User: The target is an AbrB/MazE/SpoVT family DNA-binding domain-containing protein from Nocardia. The binder is a nanobody, a single antibody domain of 120 residues. What is the target, and where does the binder sit? These are the starting sequences.
Target: MEIHVRPSSTLPLMSISVINDRGRVAAASTLALLKWHAHQPISFTVDGQLLVVTVSDTASKLRIDAHHHLYIPSELRSRLHIKSGDRILLVASEEHRNLVVYPPHALVTALFSQDPSVWLRL
Starting binder: QVQLQESGGGLVQPGGSLRLSCAASGLTFGLATMSWYRQAPGKERELVATTSSGGGSIQYADSVKGRFTISRDNAKNTVSLQMNSLKPEDTAVYYCNLGLRLKDYTVKYWGQGTQVTVSS

Modelled complex:
């Protein structure tokens, strides 16, 4: 995706991690940028094919774990077609104060929005 | 699966009016928060107006207050945006958004957008 608004736009921090069979993905670098600590309450929003993670009120039972992994509940994994062993893109935006999770299919879709001509004509 | 279809966009002169409509299919419309967003070329998508599931809570962006009116018709599964006193800075693609709160998370759905152009 091209940034059209400003020449000096702040870029988000991006990291690719593998989700394990317990639905957990290592997120330490992206969480550190956001200054989200272990046990931080969080909320999930499914936005199209993406999962958006934000800081939540204290009533949330969903939390960042002690090892700075993100747990994605099984209902959300099913909705987003996430399977154990998938490579998941994590995008932290300090400006927007969120962490966006791209499952593999959402990442492919985003990349094909800028259609590289070499893939069409070989 | 929820599908949203916007309509009513077009070209209008400054000071003119347009009425956008968004039809929703695939689930109980009355439980959803309905919103309009817009995105001008090279800018981030921004919230324009939102109305709660019961229609009792309505909010507008400061830039459109007094000029735009959001309304919903739960019998027809539609949300509308009446846009009056249009200005060139209102030029954008307008997107319908449906937000549904489930047990432990929220789901948002987007339409494909309708172009509004305000030009003399």

Expert: Proteins of this family typically bind DNA, often as regulators, though the chain shown may be only one domain of the whole. The structures here, and the verdicts on binding drawn from them, are computed rather than measured.

The site combines a target strand, Phe44 to Asp47, with the loop residue Gly48 and a helix carrying Leu76 and Arg79. It therefore offers greasy surface, exposed backbone, a negative charge at Asp47 and a positive one at Arg79.

The binder meets it mainly with CDR3, its third variable loop; residues are numbered straight along the chain. The binder's Tyr105 lies against the target's Phe44, Val46, Leu76 and Arg79, and hydrogen-bonds to Arg79. Binder Thr106 pairs backbone to backbone with Phe44 and Val46 and touches Thr45. Binder Val107 rests on Val46. Binder Lys108 contacts Thr45 and Asp47 and shares backbone hydrogen bonds with Val46 and Gly48. Binder Trp110, in the framework, hydrogen-bonds to Asp47. This starting binder is the first reference.

User: Start with Tyr109, near the end of CDR3. Is binding to the target diminished in the Y109M variant?

Expert: Yes, predicted binding is greatly diminished, and the reference stays as it is. Tyr109 makes only slight contact with the target's Arg79, so that contact alone hardly explains so large a loss. With Met109 the model no longer settles on a credible placement, leaving no new contacts to interpret. One inference is that the aromatic ring matters to the loop itself, since methionine is flexible and has no ring.

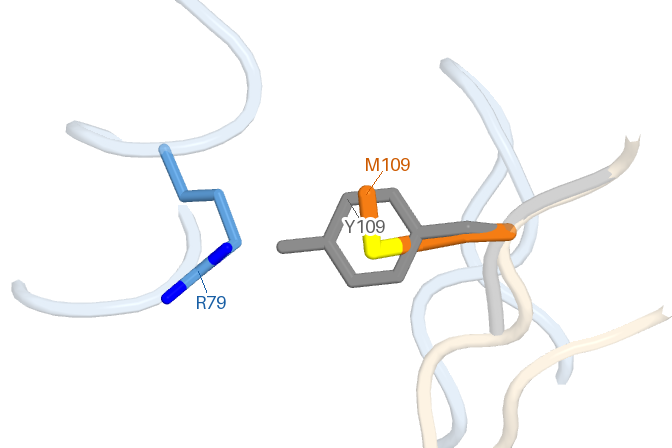
Y109M, with the variant laid onto the earlier design's pose: old side chain gray, new one orange, target residue Arg79 blue. Here and below, any dashes link polar atoms that lie close in one sampled model; the text goes by what most predictions agree on, which may be fewer bonds.

User: Next is Gly99, early in CDR3. Does G99L favour binding or disfavour it?

Expert: It favours it, by a plain margin in the predictions, and the G99L binder becomes the reference. The contacts don't say why. Neither Gly99 nor Leu99 steadily touches the target, and the one recorded change is a loss: Lys108 gives up its backbone hydrogen bond with the target's Gly48. Leucine may help by restraining a loop that glycine leaves flexible, but that is only an inference.

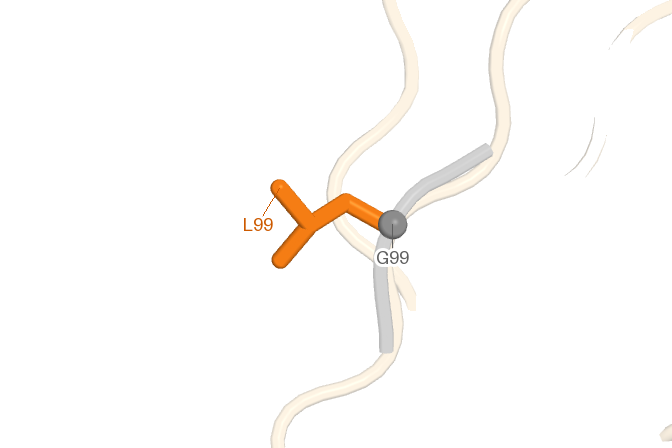
G99L in close-up, with no target residue near enough to be drawn.

User: On that new reference, true or false: T106S would cost the binder some of its binding to the target.

Expert: False; it gains predicted binding, again plainly, and Ser106 joins the reference. The listed contacts are the same before and after: backbone hydrogen bonds with the target's Phe44 and Val46, and side-chain contact with Thr45. Serine keeps the hydroxyl and drops a methyl group, so a slightly easier fit against the strand is possible, though the unchanged contacts can't confirm it.

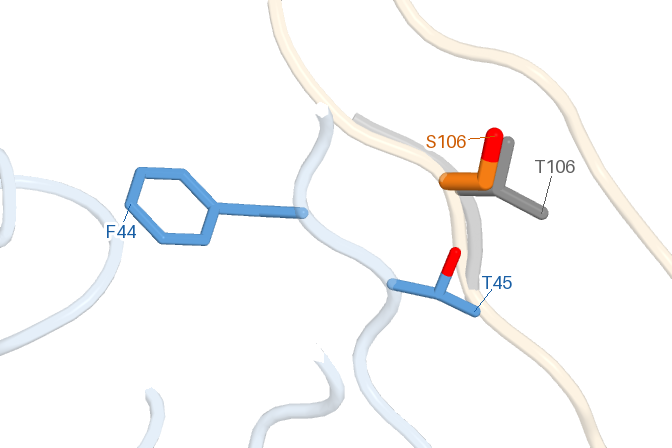
T106S beside target residues Phe44 and Thr45.

User: Now a CDR2 replacement. With G54S, is binding to the target tightened or loosened?

Expert: Seemingly neither; the prediction is about level, and the reference keeps Gly54. Glycine has no steady contact with the target here, and neither does serine. A small polar side chain away from the interface has little to act on.

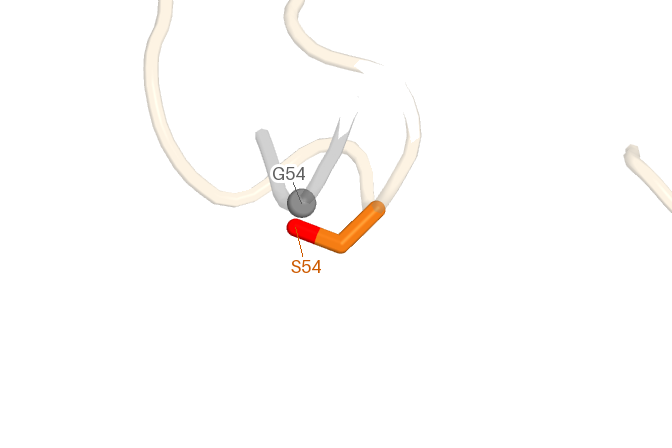
G54S in CDR2, with no target residue near enough to be drawn.

User: The next candidate changes two places at once, CDR1 and CDR3. Does F29N/K108R make this binder stickier to the target?

Expert: Yes, stickier by a plain margin, as predicted, and both replacements enter the reference. Residue 29 has no steady target contact as either phenylalanine or asparagine. At 108, arginine keeps the backbone hydrogen bond with the target's Val46 and the contact with Asp47, while lysine's contact with Thr45 disappears. Arginine preserves the positive charge beside the negative Asp47, which plausibly suits this spot. Still, the two changes arrive together, so the gain can't be assigned to either.

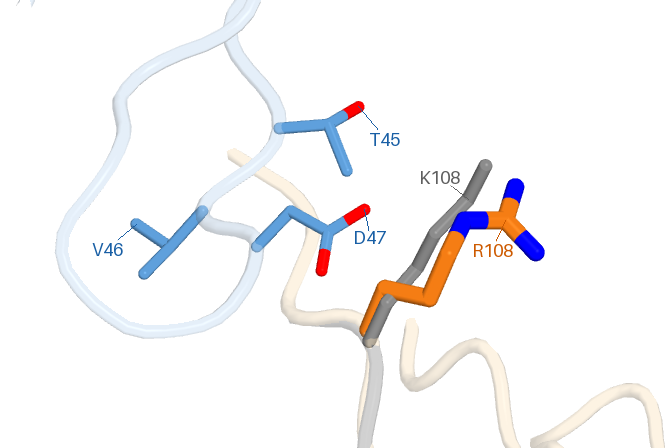
The K108R part of the candidate, beside target residues Thr45, Val46 and Asp47.

User: Back to CDR1 alone. Is binding to the target diminished in the T33D variant?

Expert: No, predicted binding is essentially undiminished, but it isn't improved either, so Thr33 stays in the reference. Neither threonine nor aspartate reaches the target steadily. The added negative charge has no close partner at the interface, which fits the flat result.

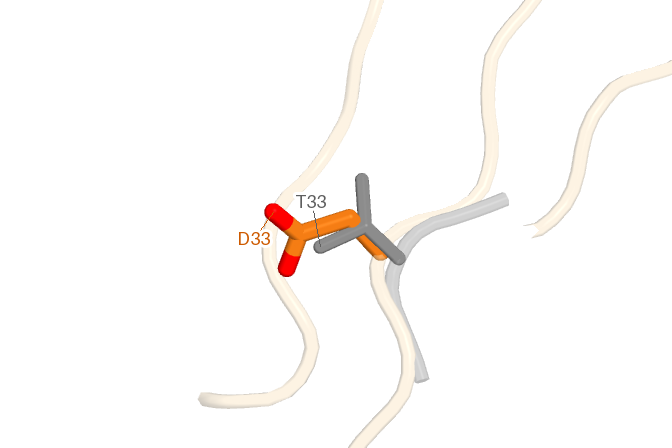
T33D in CDR1, with no target residue near enough to be drawn.

User: Then a pair of neighbours in CDR3. Does V107I/R108Y favour binding or disfavour it?

Expert: It disfavours it, heavily, according to the predictions, and the reference is kept. Before the change, Val107 rests on the target's Val46, while Arg108 lies by Asp47 and holds a backbone hydrogen bond with Val46. Afterward the model offers no placement reliable enough to read contacts from. Tyrosine lacks arginine's positive charge, which may matter beside Asp47, but isoleucine is also bulkier than valine, and this candidate can't separate the two.

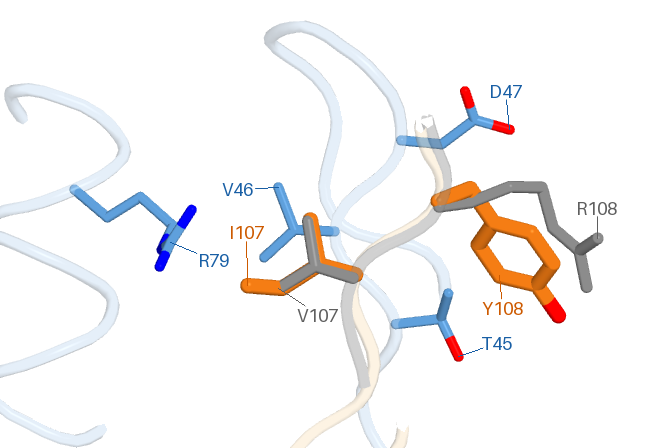
V107I/R108Y, with the variant laid onto the earlier design's pose, near target residues Thr45, Val46, Asp47 and Arg79.

User: True or false: T28S, in CDR1, would cost the binder some of its binding to the target.

Expert: False; predicted binding is retained at about the same level, and the reference doesn't change. Residue 28 makes no steady contact with the target as threonine or as serine. The two are chemically close, both small and carrying a hydroxyl, so a neutral result is unsurprising.

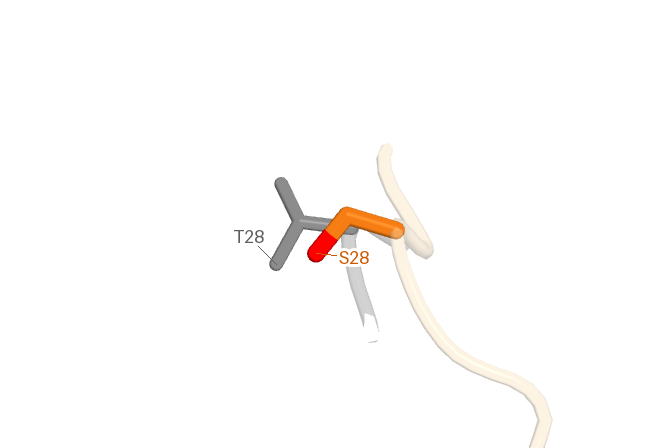
T28S in CDR1, with no target residue near enough to be drawn.

User: With A32T/G54S, is binding to the target tightened or loosened?

Expert: Seemingly neither; the pair comes out about even in the predictions, and the reference stands. Residues 32 and 54 both lack steady target contacts before and after. The G54S half also looks neutral when tried alone on an earlier reference. Extra polarity at these two places finds no evident partner on the target.

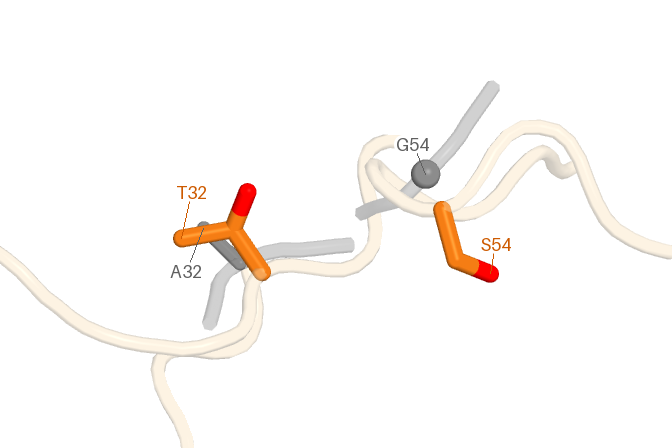
A32T/G54S, with no target residue near enough to be drawn.

User: Does T28S/L31P make this binder stickier to the target?

Expert: No, about equally sticky by prediction, so neither replacement is adopted. Neither position steadily meets the target in either version. Proline is more rigid than leucine, but any effect on CDR1 doesn't show in the listed contacts.

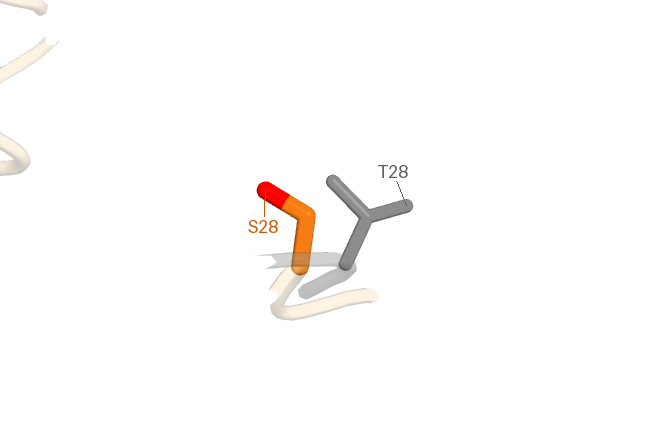
The T28S part of the candidate, with no target residue near enough to be drawn.

User: Now Ser106, in the middle of the CDR3 contact. Is binding to the target diminished in the S106P variant?

Expert: Yes, predicted binding is greatly diminished, and Ser106 stays. In the reference, its backbone pairs with the target's Phe44 and Val46, and its side chain touches Thr45. Pro106 sits against Ser43 and Ser60 instead, and the whole pose shifts.

Binder Tyr105 loses its contact with Val46, along with the hydrogen bond and contact it has with the target's Glu75 in the current reference. New contacts appear: Gln1 against Arg79, a hydrogen bond from Val2's backbone to Arg79, and a backbone pairing of Asp104 with Lys61. They don't make up the loss. Proline's ring limits the backbone's shape and hydrogen bonding, a likely reason it fits poorly beside this strand.

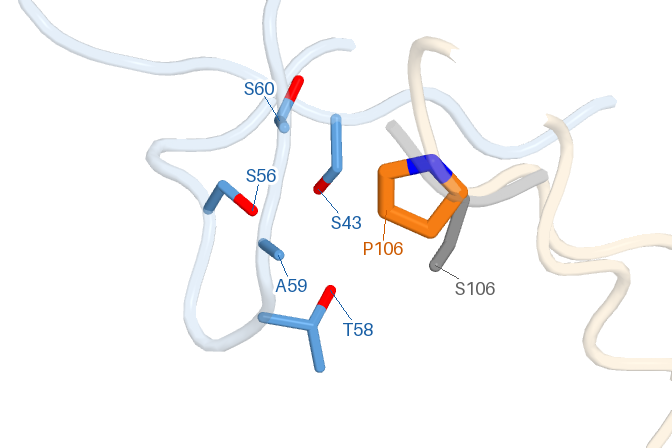
S106P, with the old binder laid onto the new pose, near target residues Ser43, Ser56, Thr58, Ala59 and Ser60.

User: Does Y105A/R108S favour binding or disfavour it?

Expert: It disfavours it, by a large predicted margin, and the reference is unchanged. Tyr105 touches the target's Phe44, Val46, Glu75, Leu76 and Arg79, with hydrogen bonds to Glu75 and Arg79. Ala105 keeps only Phe44 and Leu76. Ser108 retains the backbone hydrogen bond with Val46 and the contact with Asp47, though without arginine's charge. The visible losses are mostly at 105, where alanine is simply too small to cover the same surface, but the pair doesn't isolate either effect.

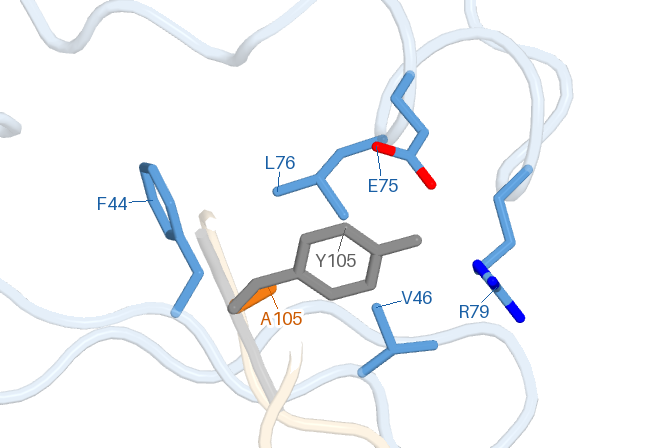
The Y105A part of the candidate, beside target residues Phe44, Val46, Glu75, Leu76 and Arg79.

User: True or false: I58T, in CDR2, would cost the binder some of its binding to the target.

Expert: False; predicted binding is retained, at about the same level, and Ile58 remains in the reference. Neither isoleucine nor threonine has a steady target contact at this position. Trading a greasy side chain for a more polar one therefore changes nothing visible at the interface.

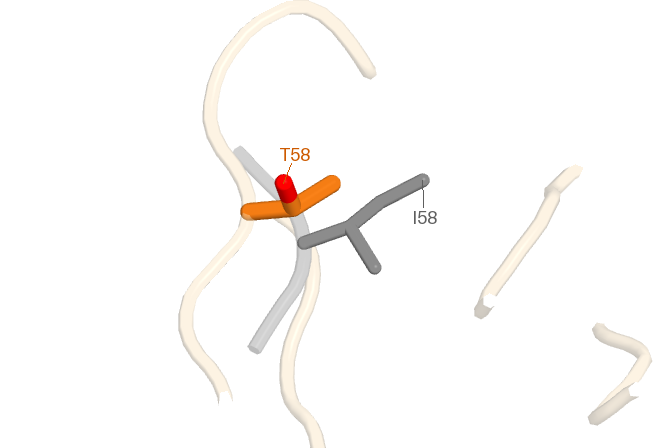
I58T in CDR2, with no target residue near enough to be drawn.

User: With Y105L, a single replacement this time, is binding to the target tightened or loosened?

Expert: Loosened, by the look of the predictions, and severely; Tyr105 stays. This candidate tests position 105 by itself. Tyrosine's contacts run from Phe44 and Val46 on the target strand to Glu75, Leu76 and Arg79 on the helix, with hydrogen bonds to Glu75 and Arg79. With Leu105 the model finds no dependable placement. Leucine is greasy but has neither ring nor hydroxyl, so it probably can't stand in for both sides of tyrosine's role.

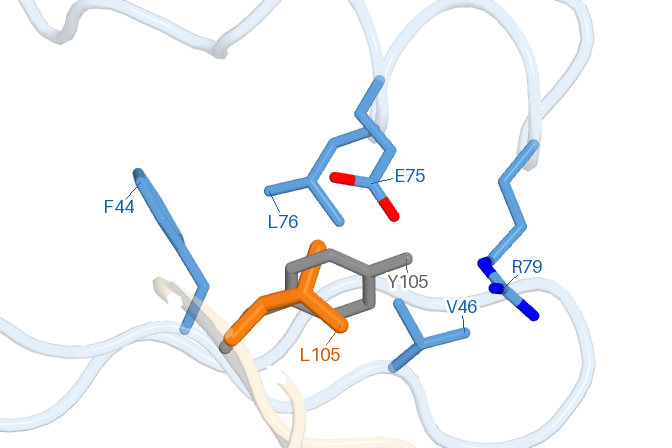
Y105L beside target residues Phe44, Val46, Glu75, Leu76 and Arg79.

User: Does V107W make this binder stickier to the target?

Expert: No, less sticky, by a plain predicted margin, and Val107 is kept. Valine rests on the target's Val46 alone. Trp107 touches Val46, Leu76 and Arg79, which looks like more interface, but the pose shifts. Tyr105 picks up contacts with Leu62 and Pro73 while losing Val46 and its hydrogen bonds to Glu75 and Arg79. The likely reason is bulk: tryptophan takes up space that Tyr105 uses better.

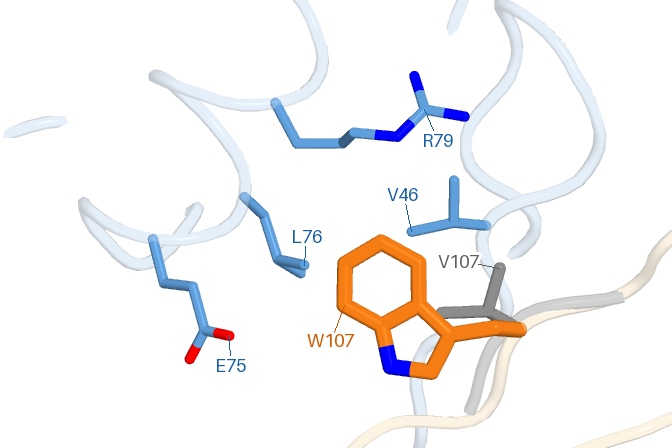
V107W beside target residues Val46, Glu75, Leu76 and Arg79.

User: One more at 108. Is binding to the target diminished in the R108F variant?

Expert: Yes, greatly diminished in the predictions, so Arg108 stays. Arginine lies by the target's Asp47 and has a backbone hydrogen bond with Val46. Phe108 keeps that bond and adds one with Phe44, but its side chain rests on Thr45 and the contact with Asp47 is gone.

The pose shifts too. Tyr105 loses its contact with Val46 and both its contact and hydrogen bond with Glu75. Val2's backbone gains a hydrogen bond to Arg79, and Asp104 gains backbone pairings with Lys61 and Leu62, without rescuing the prediction. Phenylalanine has no charge to complement Asp47, which probably contributes.

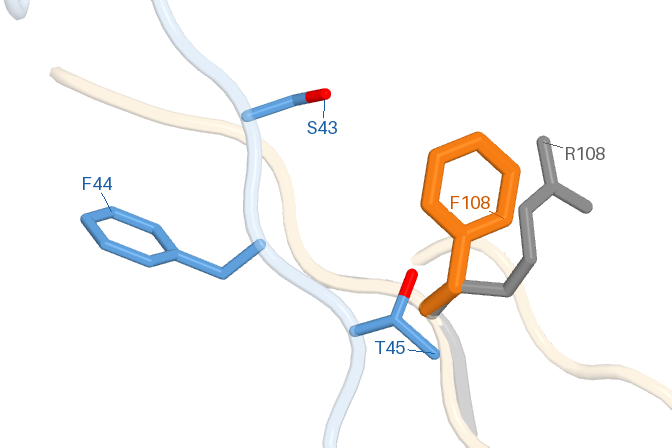
R108F, with the old binder laid onto the new pose, near target residues Ser43, Phe44 and Thr45.

User: Which design is best overall, then?

Expert: The reference carrying F29N, G99L, T106S and K108R. It is predicted to bind far better than the starting binder, though confidence in its modelled interface is only moderate, and whether it truly binds is unknown.
Final binder: QVQLQESGGGLVQPGGSLRLSCAASGLTNGLATMSWYRQAPGKERELVATTSSGGGSIQYADSVKGRFTISRDNAKNTVSLQMNSLKPEDTAVYYCNLLLRLKDYSVRYWGQGTQVTVSS

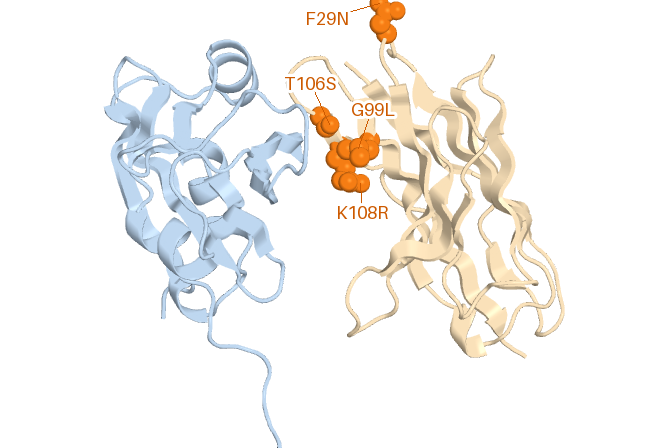
The whole final complex, target pale blue and binder pale orange, with the side chains that differ from the start as orange spheres.

User: What does this target want from a binder?

Expert: The predictions favour a CDR3 that runs along the target's Phe44 to Asp47 strand and also reaches its Glu75 to Arg79 helix.

Position 105 wants tyrosine, which combines an aromatic surface with hydrogen bonds to Glu75 and Arg79. Leucine alone fares far worse, and so does alanine when paired with R108S. Position 106 wants a small hydroxyl side chain and a backbone free to pair with Phe44 and Val46: serine is preferred to threonine, and proline is to be avoided.

Position 107 suits compact, greasy valine against Val46. Tryptophan is unfavourable there; isoleucine remains unresolved because it is tried only alongside R108Y. Position 108 favours a positive charge near Asp47. Phenylalanine is strongly disfavoured on its own, while tyrosine and serine appear only in losing pairs. Arginine's advantage over lysine is likewise uncertain, since it arrives with F29N.

Trp110 is never varied, but its hydrogen bond to Asp47 is a sensible feature to keep. Tyr109 also deserves caution, given the large predicted loss with methionine despite its slight contact. Leucine at 99 helps without a visible contact to explain it.

The CDR1 and CDR2 replacements tried at 28, 31, 32, 33, 54 and 58 bring no clear change, alone or in the pairs tested. The predictions therefore favour protecting the CDR3 contacts first, and distrusting added bulk or new contacts that pull Tyr105 out of place.